Reading a minibinder's interface with the FLI1 PNT domain

The surface this binder covers consists of an exposed strand and a neighbouring patch of helices, where aromatic side chains lie among glutamates. It belongs to the PNT domain of human Friend leukemia integration 1 transcription factor (FLI1). The 72-residue minibinder pairs a short strand with the target's and lays two helices across the patch.

Target sequence: PPPPNMTTNERRVIVPADPTLWTQEHVRQWLEWAIKEYSLMEIDTSFFQNMDGKELCKMNKEDFLRATTLYNTEVLLSHLSYLRESS

Starting binder: MRREEREEREERKERAIRELRRWFRRNARELRREYRRASGGVLDLTSEDGEPSPFREAFREFARELRRALAD

Computed backbone of the complex, before any changes:
């Protein structure tokens, strides 16, 4: 049978404060969180599946636009930029 | 739409995006001090316990305004 209701075991998304230190798993978790948090649609998540934070933070706007739309790109890049400035 | 009108529309979008980023960065400076003290080197993106995260609220506002600017 499926596992019990997971309402008390909600998946937490905890990542290093500095995005350049993120593992591939952190990047995946961050992306899935951001998609839900900001209702982002039309993202090719497979584009990011083997990417760690070092690679993610090297991406420019054109790189993101290969995987998603302008709106989603600006949201994701602005979020990453803020995290990098705050760390 | 004519090419000239399309170019002007794109320029307006670019300017709006820059202004929104500048606005958000100014607001984020006040939050940065609180975040560094509380985080201990990690960030919990999902934390809902206790007070609403000032960053989540500010960034939601930024994202909403960005969507509006790009629709125009």
């Amino acid at each position: 049978p499926p596992p019990p209701n997971m309402t008390t075991n909600e998946r937490r998304v905890i990542v290093p404060a500095d995005p350049t230190l993120w593992t591939q798993e952190h990047v995946r978790q961050w992306l899935e969180w951001a998609i839900k948090e900001y209702s982002l649609m039309e993202i090719d998540t497979s584009f990011f599946q083997n990417m760690d934070g070092k690679e993610l933070c090297k991406m420019n706007k054109e790189d993101f636009l290969r995987a998603t739309t302008l709106y989603n790109t600006e949201v994701l890049l602005s979020h990453l930029s803020y995290l990098r400035e705050s760390s | 739409m004519r090419r000239e009108e399309r170019e002007e529309r794109e320029e307006r979008k670019e300017r709006a995006i820059r202004e929104l980023r500048r606005w958000f960065r100014r607001n984020a400076r006040e939050l940065r001090r609180e975040y560094r003290r509380a985080s201990g080197g990690v960030l919990d993106l999902t934390s809902e316990d206790g007070e609403p995260s000032p960053f989540r609220e500010a960034f939601r506002e930024f994202a909403r305004e960005l969507r509006r600017a790009l629709a125009d």

All structures and binding changes here are computational predictions, not observations. Each design modifies the baseline, the best binder so far. Swapped residues are always the binder's, and the partners they touch are the target's.

Q: Gly41 and Leu43 form backbone hydrogen bonds with target Ala17 and Val15, while Val42 rests against Ile14. What do Gly41→Glu, Val42→Ala and Leu43→Val do in and beside the binder's strand?

A: This design is expected to be a weaker binder. Both bonds survive, but Ala42 only grazes the target. Losing glycine's flexibility may matter, though no swap is isolated.

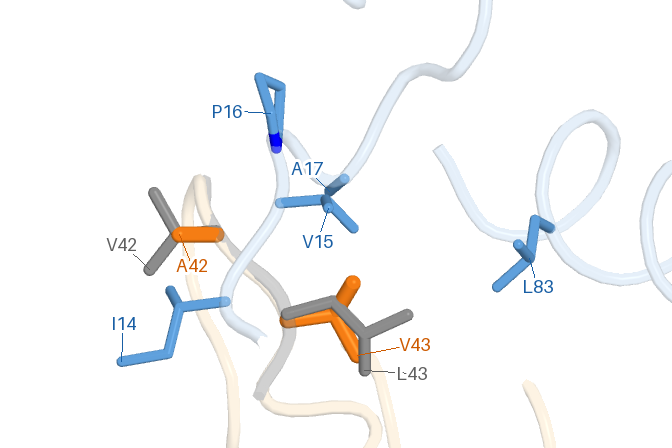
Leu43→Val and Val42→Ala near target Ile14 and Val15, with old side chains gray, new ones orange and target residues blue. Here and below, any dashes link polar atoms that lie close in one sampled model; the description keeps to bonds found in a majority of the models.

Q: Ala28 in the first helix touches target Tyr82, and Phe55 in the second touches His79 and Tyr82. What about Ala28→Met and Phe55→Glu, together with Val42→Ala?

A: Predicted binding is about the same. Met28 contacts Tyr82 and Glu55 hydrogen-bonds to it, perhaps offsetting the looser fit of Ala42.

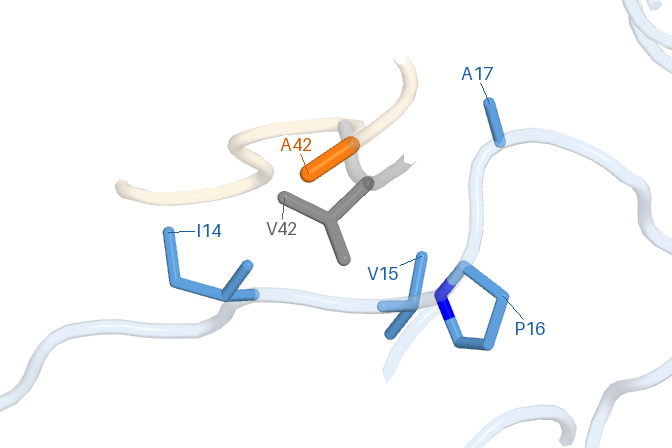
Val42→Ala beside target Ile14 through Ala17.

Q: Arg21 in the first helix forms a salt bridge with target Glu74, and Ala63 in the second bonds through its backbone to Tyr71. How do Arg21→Lys, Phe55→Gln and Ala63→Val fare?

A: Little change in binding is expected. Lys21 keeps the bridge, Val63 meets Tyr38 and Val75, and Gln55 hardly reaches Tyr82. Gains and losses may cancel.

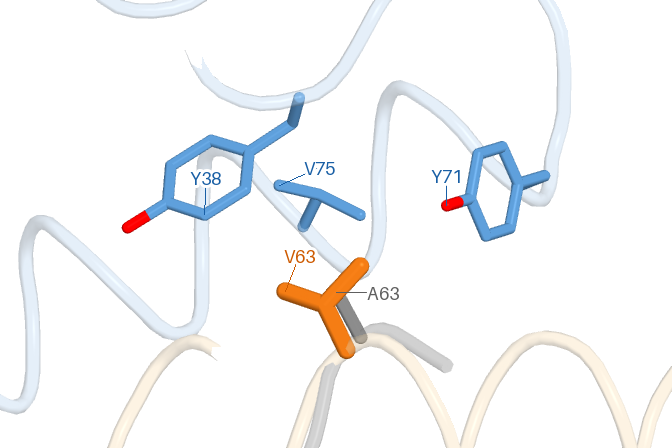
Ala63→Val among target Tyr38, Tyr71 and Val75.

Q: Phe59 in the second helix nestles among target Tyr38, Val75, Ser78 and His79. What happens with Phe59→Met, Ala28→Val and Leu43→Val?

A: The prediction stays about level. Val28 touches Tyr82, and Val43 reaches Ala17 and Leu83. Met59 loses His79 but keeps the other partners, suggesting that a flexible hydrophobic chain can serve here.

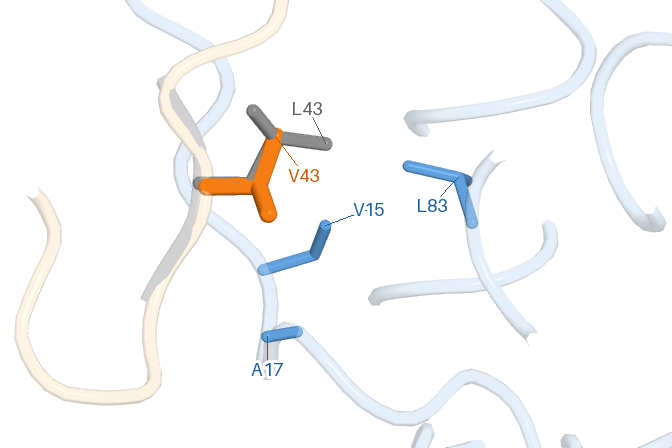
Leu43→Val with target Val15, Ala17 and Leu83.

Q: What does Arg21→Lys do alone, at the salt bridge to target Glu74?

A: It is expected to give a slightly stronger binder, which becomes the baseline. Lys21 retains the bridge and adds a backbone hydrogen bond with Tyr82. The shorter chain may let the helix settle differently.

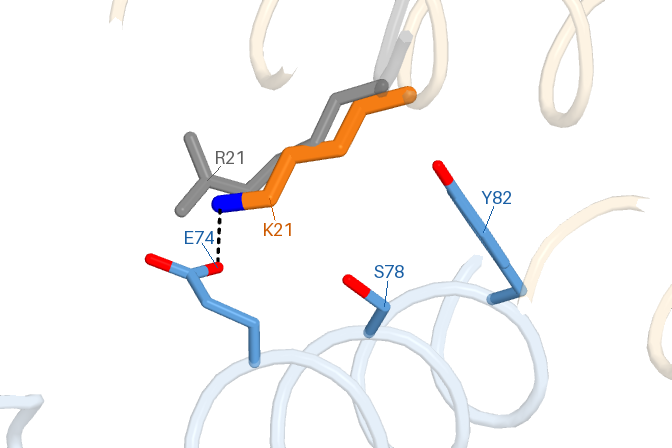
Arg21→Lys with target Glu74, Ser78 and Tyr82.

Q: Leu66 in the second helix leans on target Tyr71 and Glu74. What follows from Leu66→Ala?

A: A slightly stronger binder is expected, and the swap is carried forward. Ala66 keeps Tyr71 and leaves Glu74, possibly sparing that charged group a greasy neighbour.

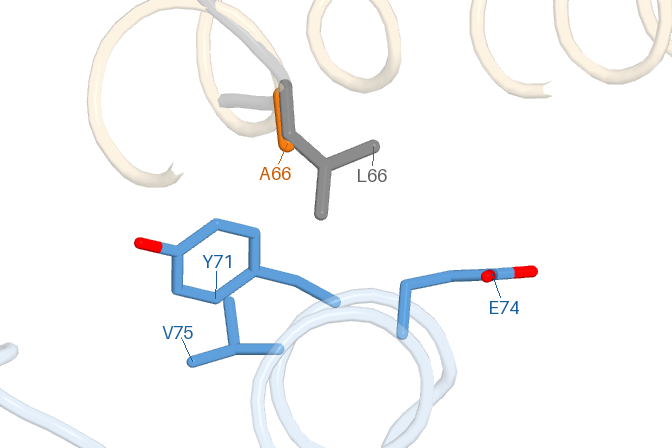
Leu66→Ala beside target Tyr71, Glu74 and Val75.

Q: In this baseline, Gly41 and Leu43 contact target Ala17, and Ala63 touches Tyr38. What if Gly41→Glu, Leu43→Val and Ala63→Val are combined?

A: The design is expected to be a far weaker binder. It cannot be placed reliably on the target, so contacts offer no explanation.

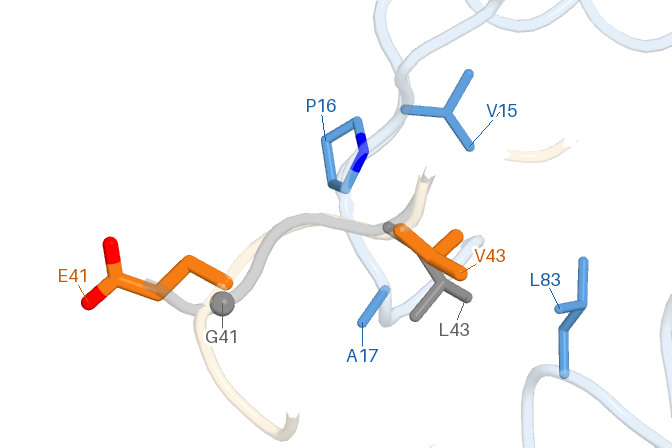
Leu43→Val and Gly41→Glu near target Val15, Pro16 and Ala17.

Q: And Ala63→Val by itself, where alanine touches target Tyr38 and bonds to Tyr71?

A: Weaker binding is predicted. Val63 gains Val75 but loses the Tyr71 bond. Its branched side chain may crowd a close approach, a cost that accompanying swaps could have masked in its first appearance.

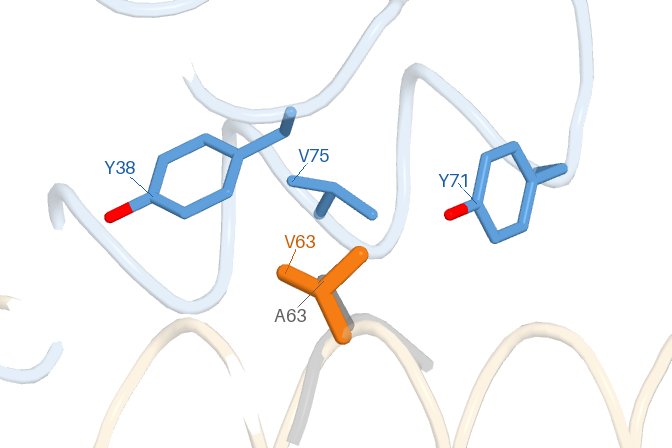
Ala63→Val with target Tyr38, Tyr71 and Val75.

Q: Leu43 bonds to target Val15 and rests against Ala17. How does Leu43→Val fare alone?

A: It is expected to bind about as well as the baseline. Val43 shifts its packing to Val15 and keeps the backbone bond, which probably matters more than side-chain length.

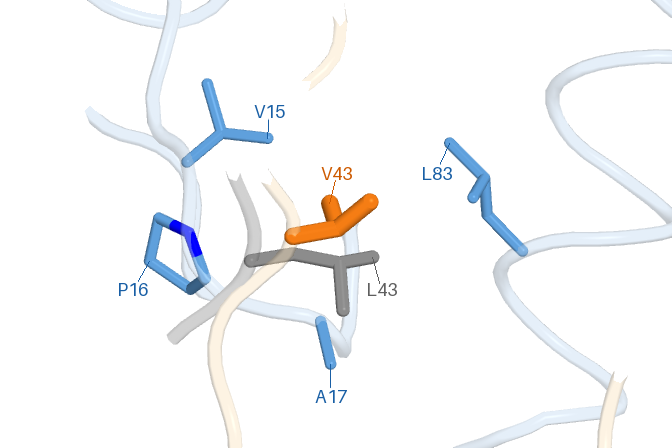
Leu43→Val beside target Val15, Ala17 and Leu83.

Q: Arg32 in the first helix pairs with target Glu85, loop residue Arg36 touches Ala17 and Ser86, and Arg56 in the second helix pairs with Glu10 and Glu37. What comes of Arg32→His, Arg36→Tyr and Arg56→Tyr?

A: A much weaker binder is expected, with no dependable bound arrangement. Removing positive charges that face glutamates is a plausible cause, but the swaps cannot be separated.

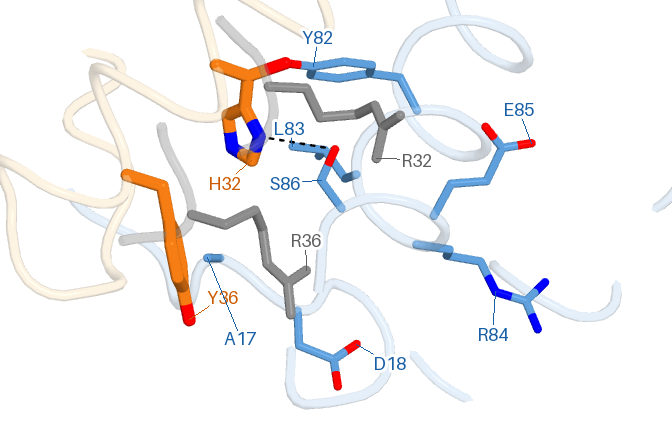
Arg32→His and Arg36→Tyr near target Ala17, Tyr82, Glu85 and Ser86.

Q: With Arg36 against target Ala17 and Ser86, Leu43 against Ala17, and Phe55 against Tyr82, what do Arg36→Gly, Leu43→Val and Phe55→Glu do?

A: This is expected to be a stronger binder, and all three swaps enter the baseline. Gly36 makes no lasting contact, Val43 lies against Val15, and Glu55 hydrogen-bonds to Tyr82. A freer loop may complement the polar contact, but the credit belongs to the combination.

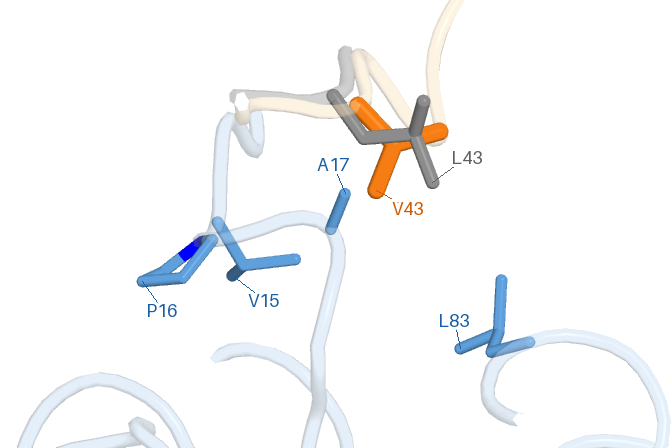
Leu43→Val with target Val15, Pro16, Ala17 and Leu83.

Q: Trp23 and Glu34 in the first helix have no regular target partner, while Ala66 touches Tyr71. What about Trp23→Glu, Glu34→Ala and Ala66→Leu?

A: Binding is predicted to weaken. Leu66 again meets Glu74, consistent with the earlier preference for alanine. The other swaps stay off the interface but could affect the binder's own helix.

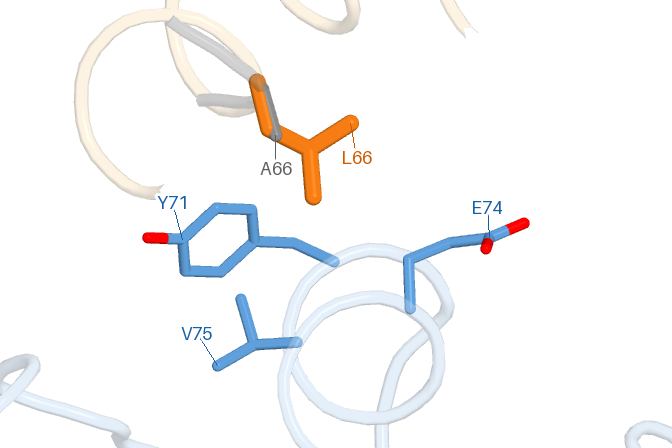
Ala66→Leu beside target Tyr71, Glu74 and Val75.

Q: Val42 now lies against target Ile14 and Val15. What does Val42→Ala do alone?

A: Expected binding is essentially unchanged. Ala42 only brushes the target strand, so valine's packing seems dispensable.

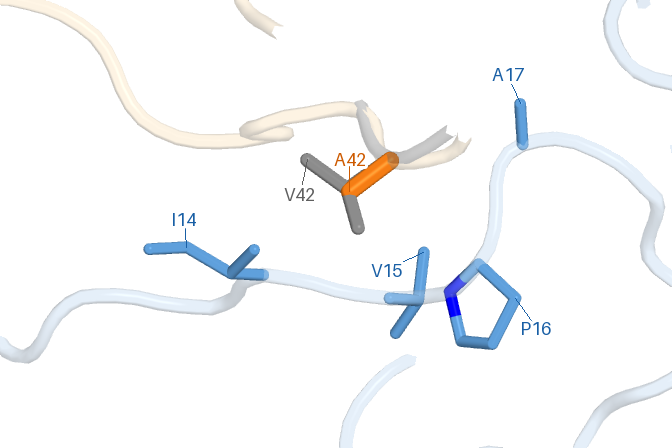
Val42→Ala along target Ile14 through Ala17.

Q: Ile17 in the first helix touches target Glu74, loop residue Glu48 skims Thr8 and Arg12, and Phe59 sits by Tyr38 and Val75. How do Ile17→Asn, Glu48→Asp and Phe59→Trp fare?

A: The result is expected to be a far weaker binder. Its placement is too uncertain for contacts to explain why.

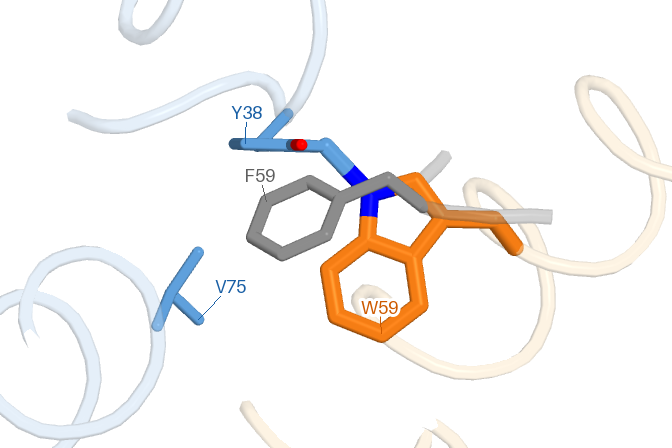
Phe59→Trp near target Tyr38 and Val75, with the old binder laid onto the new pose.

Q: What about only Phe59→Trp, in the pocket formed by target Tyr38, Val75, Ser78 and His79?

A: Much weaker binding is predicted. Trp59 loses Val75 and reaches Tyr82. Since methionine appeared tolerable, the larger ring probably fits poorly, which could also account for the preceding result.

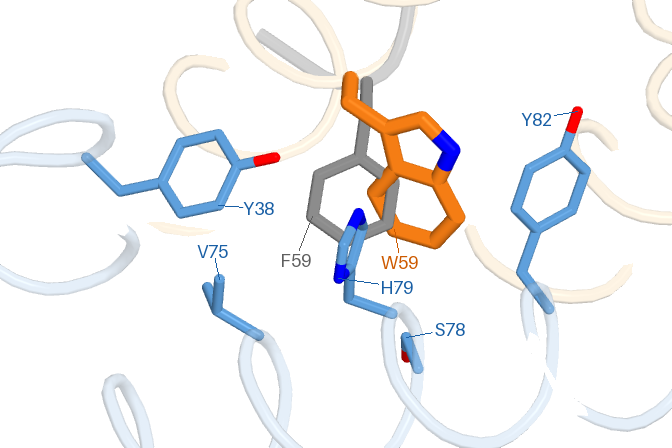
Phe59→Trp among target Tyr38, Val75, Ser78, His79 and Tyr82.

Q: Gly41, just before the binder's strand, bonds to the backbone of target Ala17. What follows from Gly41→Leu?

A: A weaker binder is expected, although the bond remains. The designs with glutamate here also fell behind, suggesting that this loop prefers a backbone shape most accessible to glycine.

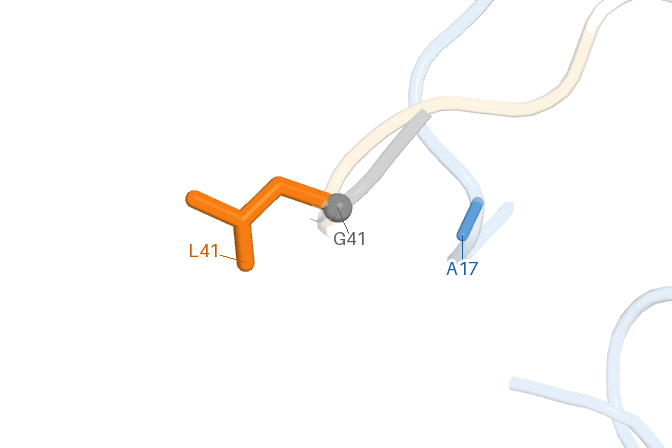
Gly41→Leu beside target Ala17.

Q: Arg32 now hydrogen-bonds to target Tyr82 and Ser86. What does Arg32→Asn do?

A: This design is expected to be a weaker binder. Asn32 loses both bonds and scarcely meets Tyr82, probably because it is too short.

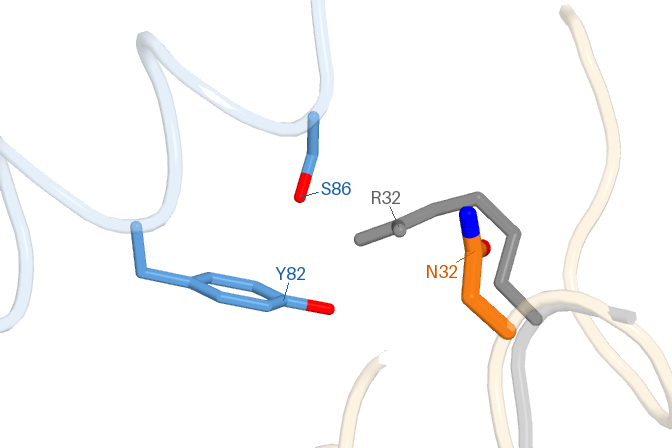
Arg32→Asn with target Tyr82 and Ser86.

The best design carries Arg21→Lys, Arg36→Gly, Leu43→Val, Phe55→Glu and Leu66→Ala. It is expected to be a far stronger binder than the start, with moderate confidence in its modelled interface.

Final binder: MRREEREEREERKERAIRELKRWFRRNARELRREYGRASGGVVDLTSEDGEPSPEREAFREFAREARRALAD

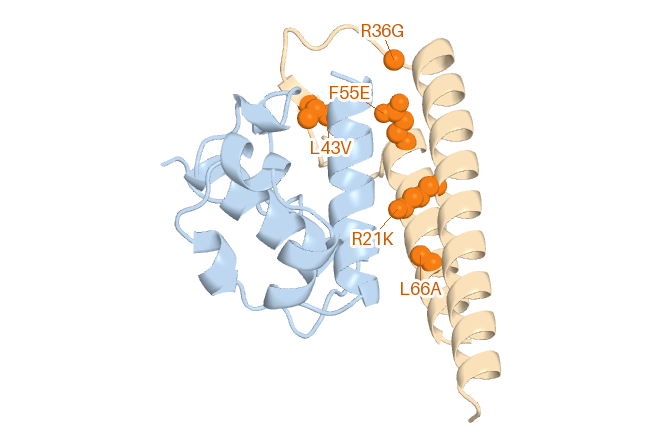
The final complex, with the target pale blue, the binder pale orange and side chains that differ from the start as orange spheres.

The predictions favor a binder that pairs its backbone with target Val13, Val15 and Ala17, using glycine at binder position 41 and tolerating modest hydrophobic swaps at 42 and 43. On the second helix, they favor Phe59 in the pocket by target Tyr38 and Val75, with small alanines at 63 and 66. On the first, they favor long positive side chains: Lys21 for target Glu74, and Arg32 for target Tyr82 and Ser86. Binder Gly36 and Glu55 are supported only in combination with Val43.

Binder Leu45 also lies against target Trp30 and Trp33, Asp44 pairs with target Arg12, and Arg56 and Arg60 pair with target Glu37, though none is tested alone. The predictions argue against replacing the binder's Gly41, shortening Arg32, placing tryptophan at 59 or adding bulk at 63 and 66.